# Side-chain swaps in a nanobody against a PqqD family protein

The surface covered by the binder combined a nonpolar patch between helices, the edge of a strand and a loop rich in charged residues. It belonged to the target, a PqqD family protein from Hyphomicrobiales, and the binder was a 119-residue nanobody. All structures and outcomes below were computed, and experiments might show different effects.

Target sequence: MDSISEDACFEPVSNLEVSEVPDGFVIYDEPNGKVHYLNPTAAIIYSLCNGKKTVADIQSFIRSAYETDEKTELDGFFQELSDANLIVKRK

Starting nanobody: QVKLEESGGGLVQAGRSLRLSCAASEHTFSSLSMGWFRQAPGKERESVAVIETLDGSTSYADSVKGRFTISRDNAKKTLYLQMNSLKPEDTAVYYCAAKGVINGLWSSWGQGTQVTVSS

Predicted structure:
Amino acid sequence: MDSISEDACFEPVSNLEVSEVPDGFVIYDEPNGKVHYLNPTAAIIYSLCNGKKTVADIQSFIRSAYETDEKTELDGFFQELSDANLIVKRK
Amino acid sequence: QVKLEESGGGLVQAGRSLRLSCAASEHTFSSLSMGWFRQAPGKERESVAVIETLDGSTSYADSVKGRFTISRDNAKKTLYLQMNSLKPEDTAVYYCAAKGVINGLWSSWGQGTQVTVSS
């Protein structure tokens, strides 16, 4: 995935088992025999990827929550989750 | 494609300064944390400085506090390490690294740049 459009919407990859833990999520990808630990930031982003919120919507939420500089780009978080096969682009 | 590339290393006299640069790919520069590590011959690689992407907070190894400064240039996708008052003990290969949000791992590493500090 070479670039992340701000208009893109992501949704969770199906057939994953998600367990909430004190400092994030544990995601079981049983078909592929993998377990992923998402820290609190990744867990928030993953939870917001509902197929309806755009990347821009989620970035705006994160910037407000962390008081992030507007010049700081946040698309790497989506790229990481997508590369791990945890979210998929709906459009 | 090279995700992280260090430059700016070299031979420098003790007491002088050097600035390291790390050019990063767009997605790698947007990692949760970016940092500088170093490894001297025969020693374990150690964390030198870390900057958090979301709030800009920084942390430093005790041995470099007050002398080294980590910073980001978002427009250039470049991480910097300003190294002042260099000591022979700072001699090492310096690595740029990026930490993701999954599994808490420093998963992206540059090839390193040598810094040699002479007396």

Residues were numbered sequentially along each chain, not by an antibody scheme. Each round altered the baseline, the best design so far, and its swaps were kept only if the prediction improved.

## Round 1: S30Y

S30Y enlarged Ser30 in the binder's CDR1, which lay against target Leu74 and hydrogen-bonded to Asp75 and the Glu73 backbone. The prediction, in short, was much worse binding. No reliable complex emerged, so the cause was unclear, though this design may have depended on the serine's hydrogen bonds.

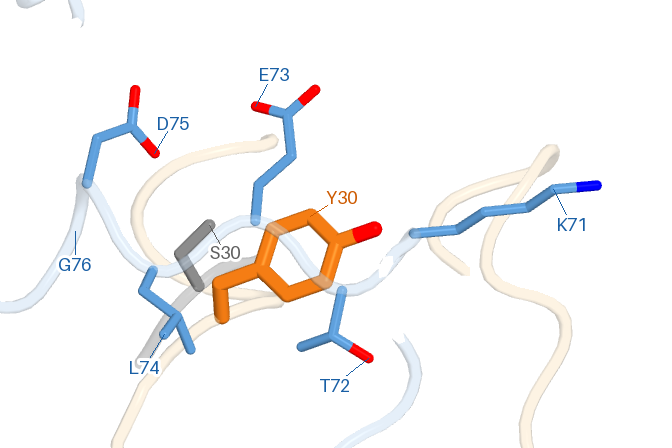
S30Y near target Glu73, Leu74 and Asp75, with the old side chain gray, the new one orange and target residues blue. Dashes in these pictures mark polar contacts in a single prediction; a bond that most other predictions lack is treated as absent in the text.

## Round 2: V101L

V101L lengthened Val101 in CDR3, which contacted target Asn39, Ala42 and Phe77 and made backbone hydrogen bonds to Asn39 and Glu80. Adding it was predicted to tighten binding, and it entered the baseline.

Leucine gave up Asn39 but kept Ala42, Phe77 and the Glu80 bond, while gaining side-chain contact with Ile45, Glu80 and Leu81. Its longer reach probably filled the nonpolar pocket between the helices better. Elsewhere, binder His27, Leu32 and Ile102 gained target Gly76, Thr41 and Leu86, respectively, while CDR1 lost hydrogen bonds to target Gln79 and Asp75.

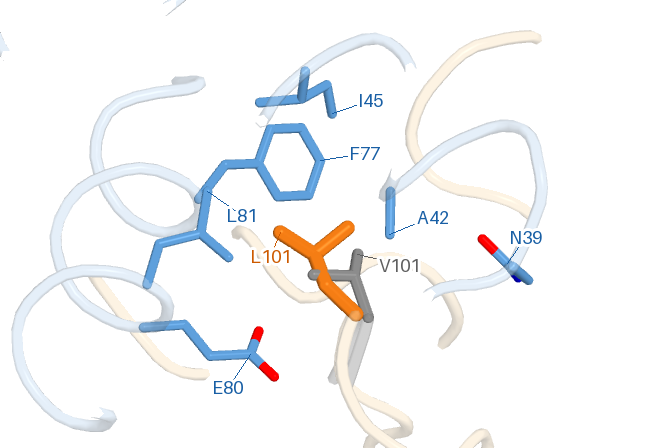
V101L among target Ala42, Ile45, Phe77 and Leu81.

## Round 3: G100A/L101R

G100A/L101R changed binder Gly100, which only grazed target Glu80, and the pocket-filling Leu101. Relative to the baseline, the modelled interaction was far weaker. The pose was uncertain. Burying arginine's charge among nonpolar residues could have been costly, but the two swaps were not separated.

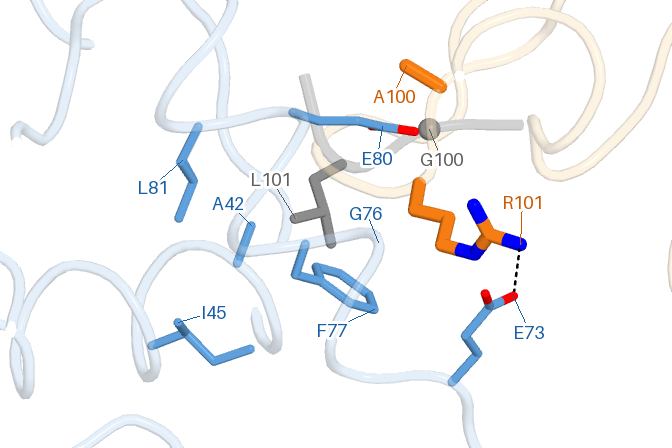
G100A/L101R near target Ala42, Phe77 and Glu80.

## Round 4: L54I

L54I altered Leu54 in CDR2, which rested against target Ile62, Tyr66 and Phe77, its backbone hydrogen-bonded to Thr68. With it in place, the binder was predicted to underperform the baseline by a wide margin. No dependable pose was found. Isoleucine matches leucine in size but branches nearer the backbone, so shape apparently mattered here.

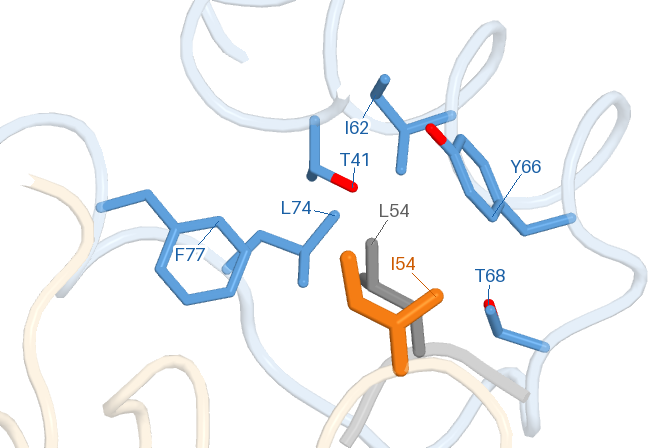
L54I beside target Ile62, Tyr66 and Phe77.

## Round 5: S30Y/I102V

S30Y/I102V changed binder Ser30, now hydrogen-bonded only to the target Glu73 backbone, and Ile102 in CDR3, which touched target His36, Leu81 and Leu86 and bonded through its backbone to Glu80. Swapping in the pair left a stronger predicted binder, and both were carried forward.

Tyr30 lay along target Thr72 and Glu73 and hydrogen-bonded to the Lys71 backbone. Val102 kept His36 and Leu86, gaining Leu38 and Ala84 in place of Leu81 and the Glu80 bond. Binder Asp55 reached target Tyr66, while framework Asn74 lost target Lys71 and Thr72. Neither swap could be credited alone, but the contrast with round 1 suggested that tyrosine's effect depended on the CDR3 sequence.

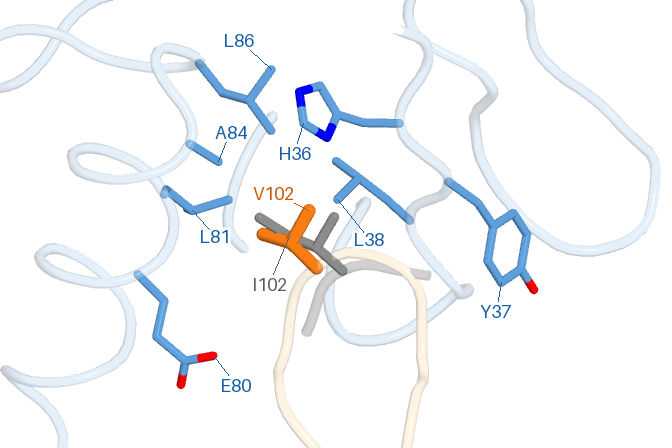
I102V among target His36, Leu38, Ala84 and Leu86.

## Round 6: L32I

L32I moved the branch point of Leu32 in CDR1, which contacted target Thr41 and Phe77. The computed verdict was likely better binding, and the swap joined the baseline. Ile32 kept only Phe77, so the contacts did not explain the gain. Its more restricted side chain may have steadied the loop.

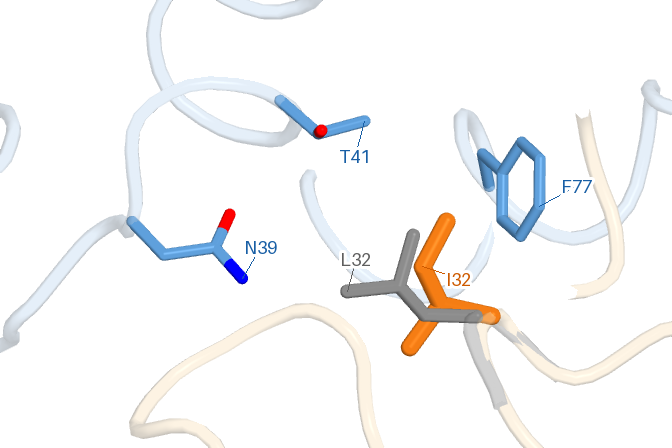
L32I beside target Thr41 and Phe77.

## Round 7: V102L

V102L enlarged binder Val102, which in this baseline touched target His36, Leu38, Leu81, Ala84 and Leu86. Adding it was expected to weaken binding greatly. Leucine retained only Leu38 and Leu86. Valine and the original isoleucine both branch next to the backbone, a shape that probably suited this recess better.

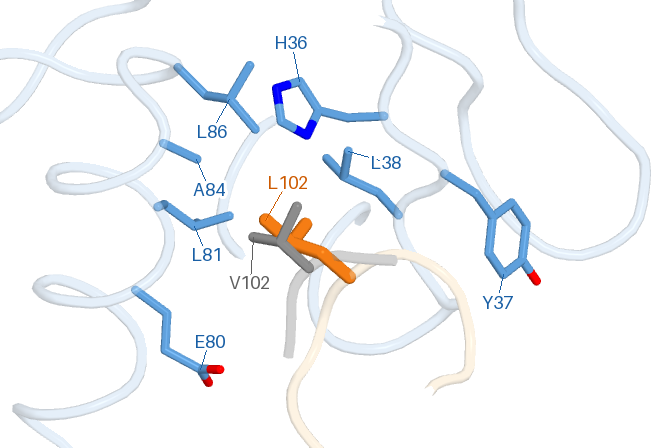
V102L among target His36, Leu38, Leu81 and Leu86.

## Round 8: G100K

G100K put a long, positive side chain on binder Gly100, whose contact with target Glu80 was marginal. Against the baseline, the predicted interaction was much weaker. Lysine merely brushed Glu80 despite their opposite charges, and binder Leu101 lost its side-chain contact with that residue. CDR3 may have needed glycine's small size or flexibility.

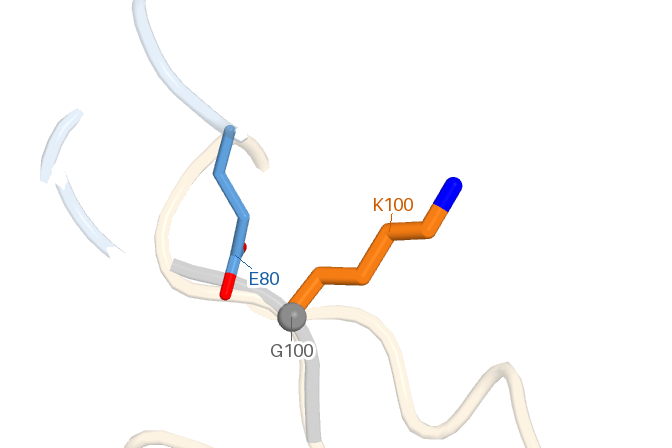
G100K near target Glu80.

## Round 9: T53S/L101R

T53S/L101R changed Thr53 in CDR2, which skimmed target Thr72, and binder Leu101, seated against target Ala42, Ile45, Phe77, Glu80 and Leu81. With both in place, the binder fell far short of the baseline in the model. Its placement was unreliable. Arginine again seemed ill suited to the pocket, but again it was not tested alone.

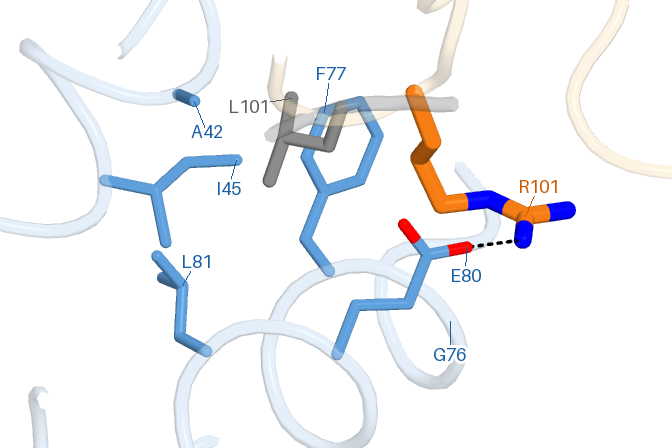
L101R among target Ala42, Ile45, Phe77 and Leu81.

## Round 10: Y30N

Y30N shortened binder Tyr30, which touched target Thr72 and Glu73 and hydrogen-bonded to the Lys71 backbone. Swapping it in gave a stronger predicted binder, which became the baseline.

Asn30 contacted only Glu73, but binder Ile32 reached target Thr41 and binder Asn74 returned to target Lys71. The smaller polar residue may have let these neighbors settle closer, outweighing the lost hydrogen bond.

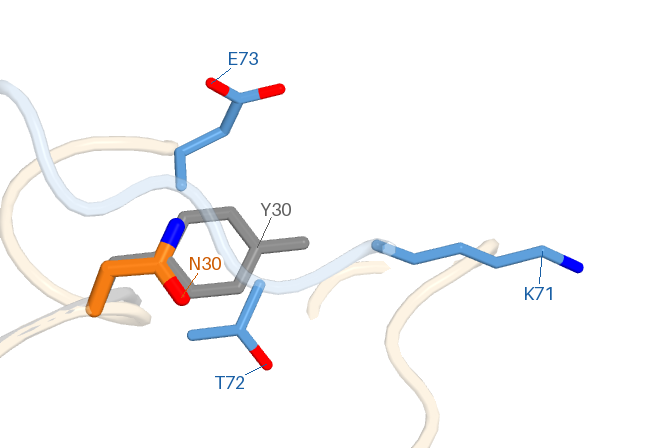
Y30N beside target Lys71, Thr72 and Glu73.

## Round 11: L54H/V102W

L54H/V102W put aromatic rings at binder Leu54, beside target Ile62, Tyr66 and Phe77, and binder Val102, in the recess by target His36 and Leu86. In brief, much worse binding was predicted. No trustworthy arrangement resulted. Histidine's polarity, tryptophan's bulk or both could have been responsible.

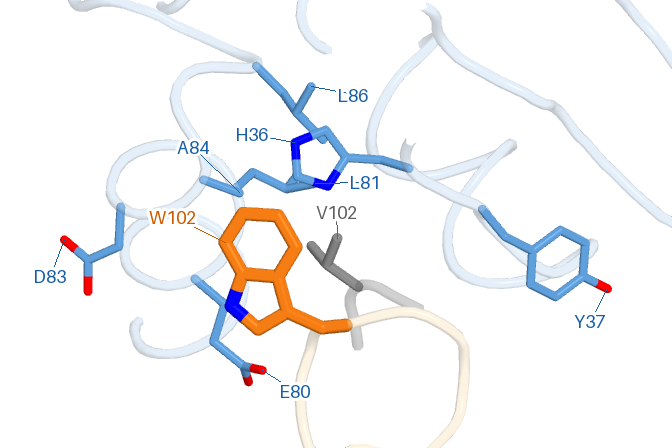
V102W near target His36, Leu81 and Leu86, with the variant laid onto the earlier design's pose.

## Round 12: T53S

T53S removed a methyl group from binder Thr53, then in faint contact with target Thr68 and Thr72. Adding it was predicted to make binding far weaker. The complex could not be placed with confidence, and such light contacts offered no explanation, though threonine may have supported the shape of CDR2. This swap alone could therefore have accounted for round 9.

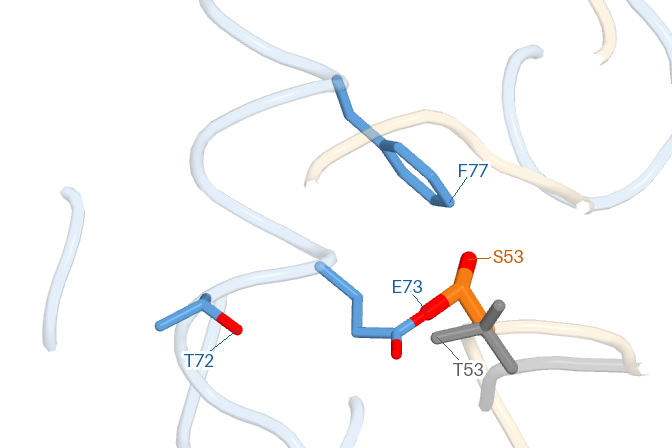
T53S near target Thr72, Glu73 and Phe77.

## Round 13: L54E

L54E introduced a negative charge at binder Leu54, against target Ile62, Tyr66 and Phe77. Compared with the baseline, the computed interaction was much weaker. The pose was unresolved. A carboxylate would probably have shed water here without finding a compensating partner.

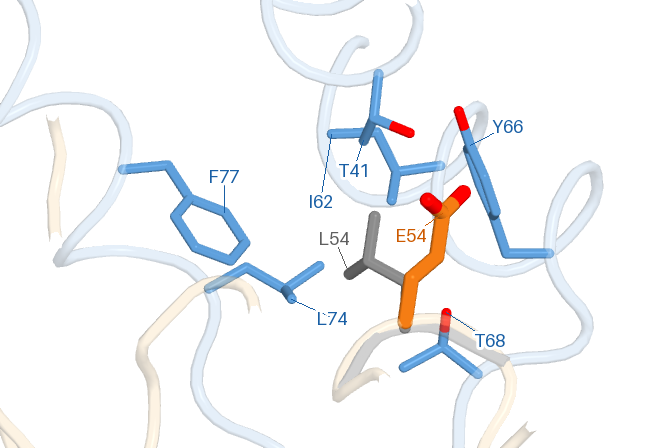
L54E near target Ile62, Tyr66 and Phe77, with the variant laid onto the earlier design's pose.

## Round 14: E26I/G100R

E26I/G100R replaced Glu26 in CDR1, which touched the like-charged target Glu73, and binder Gly100, at the fringe of target Glu80. With these in place, the binder was expected to trail the baseline badly. No credible complex formed in the model. Any relief of charge repulsion may have been masked by the loss of glycine, consistent with round 8, but neither swap was isolated.

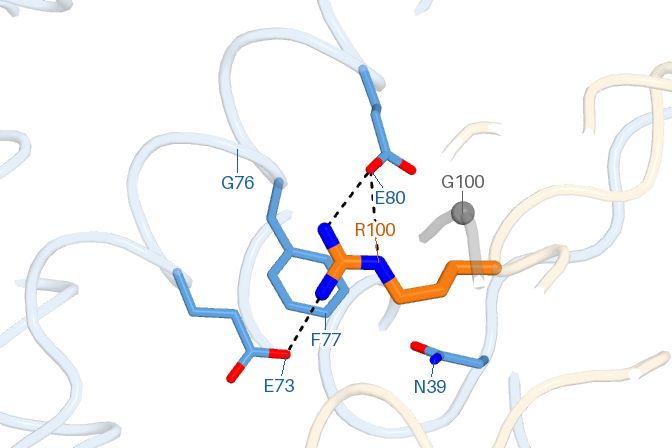
G100R near target Gly76, Phe77 and Glu80.

## Round 15: L101A

L101A trimmed binder Leu101, which contacted target Ala42, Ile45, Phe77, Glu80 and Leu81. Swapping it in left a far weaker predicted binder. The binding mode was uncertain, but a lone methyl group would presumably have left the pocket largely empty.

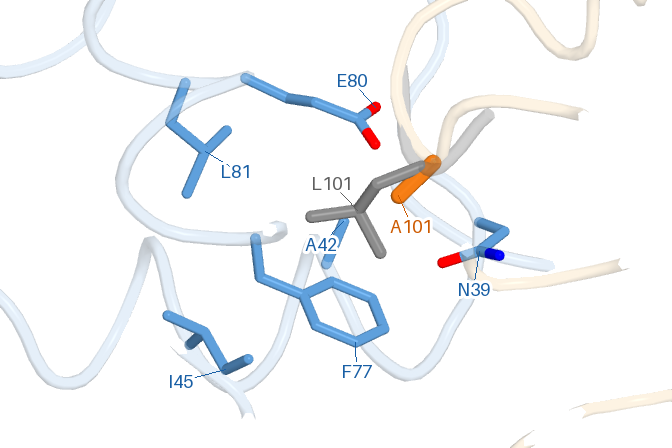
L101A among target Ala42, Ile45, Phe77 and Leu81.

## Round 16: T53N

T53N placed an amide at binder Thr53, on the edge of target Thr68 and Thr72. The model's summary was much worse binding. It yielded no reliable pose. Like serine, asparagine is polar but lacks threonine's branch next to the backbone, again suggesting a role in shaping the loop.

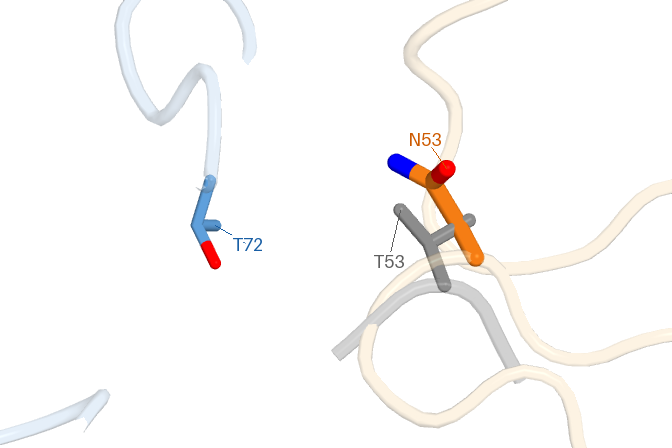
T53N near target Thr72.

## Round 17: L54M

L54M gave binder position 54 an unbranched side chain where leucine met target Ile62, Tyr66 and Phe77. Adding it was predicted to weaken binding sharply. No convincing pose remained. As with isoleucine, nonpolar character was not enough, which pointed to a need for leucine's particular shape.

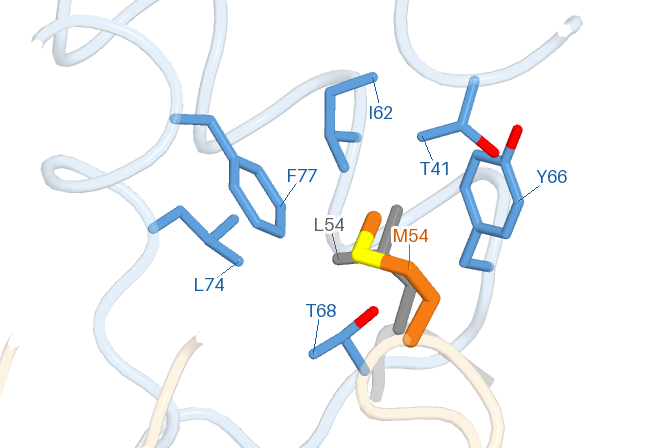
L54M beside target Ile62, Tyr66 and Phe77.

## Round 18: I32W/D55P

I32W/D55P changed binder Ile32, against target Thr41 and Phe77, and Asp55 in CDR2, against target Tyr66. Relative to the baseline, the modelled interaction was far weaker. The binder's position was poorly defined. Tryptophan may have crowded Phe77, or proline may have distorted CDR2, and the round could not distinguish the two.

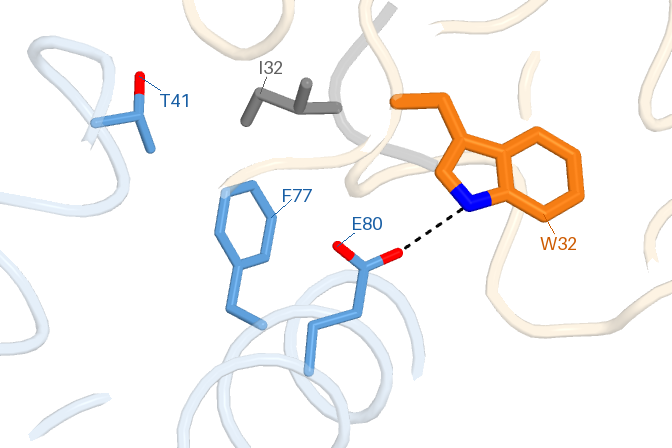
I32W near target Thr41, Phe77 and Glu80.

## Round 19: L101F

L101F set an aromatic ring at binder Leu101, in the pocket lined by target Ala42, Ile45, Phe77, Glu80 and Leu81. With it in place, the binder was predicted to perform far below the baseline. Phenylalanine kept all these contacts and the backbone bond to Glu80, and added target Thr41, so the contacts did not explain the decline. The rigid ring may have overfilled the pocket.

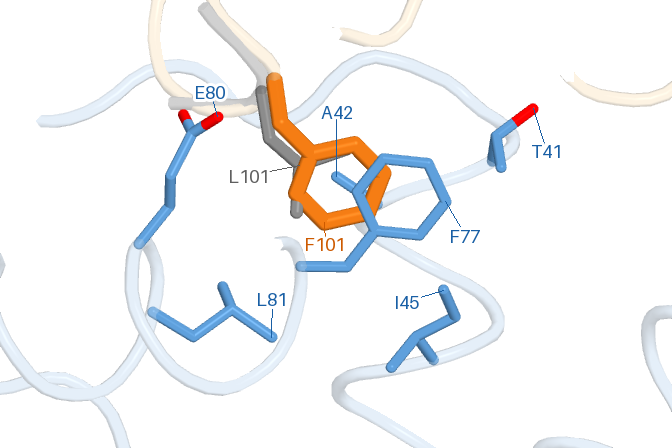
L101F among target Thr41, Ala42, Ile45, Phe77 and Leu81.

## The best design

The best design came from round 10 and carried S30N/L32I/V101L/I102V relative to the start. It was predicted to bind far better than the starting nanobody, and its interface was modelled with confidence.

Final sequence: QVKLEESGGGLVQAGRSLRLSCAASEHTFNSISMGWFRQAPGKERESVAVIETLDGSTSYADSVKGRFTISRDNAKKTLYLQMNSLKPEDTAVYYCAAKGLVNGLWSSWGQGTQVTVSS

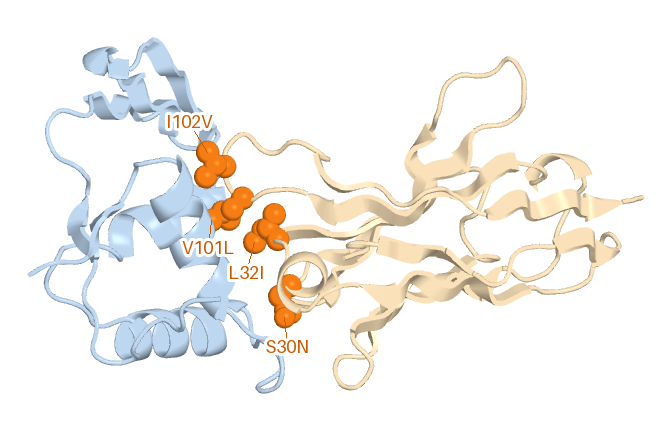
The whole final complex, with the target pale blue, the binder pale orange and side chains that differ from the start as orange spheres.

## What the target wanted from a binder

The predictions favored closely fitted aliphatic side chains around target Phe77, which binder positions 32, 54 and 101 all touched. Position 101 did best with leucine, ahead of valine, while alanine and phenylalanine fared poorly. Position 54 favored leucine over even isoleucine and methionine, and position 32 preferred isoleucine to leucine. At 102, compact valine suited the recess by target His36, Leu38 and Leu86 far better than leucine.

At the rim, the predictions favored small, polar asparagine over tyrosine at binder position 30, and retention of Thr53 and Gly100 despite their scant contacts. Backbone hydrogen bonds also tied binder Leu54, Leu101 and Asn103 to target Thr68, Glu80 and Tyr37, respectively, although position 103 was never varied.

The results argued against charge at binder position 54 and long basic residues at 100, even on this acidic surface. Arginine at 101, tryptophan at 32 or 102 and proline at 55 appeared only in unfavorable pairs, so the evidence against them was weaker. Overall, the predictions favored a close match of shape over added bulk or extra contacts.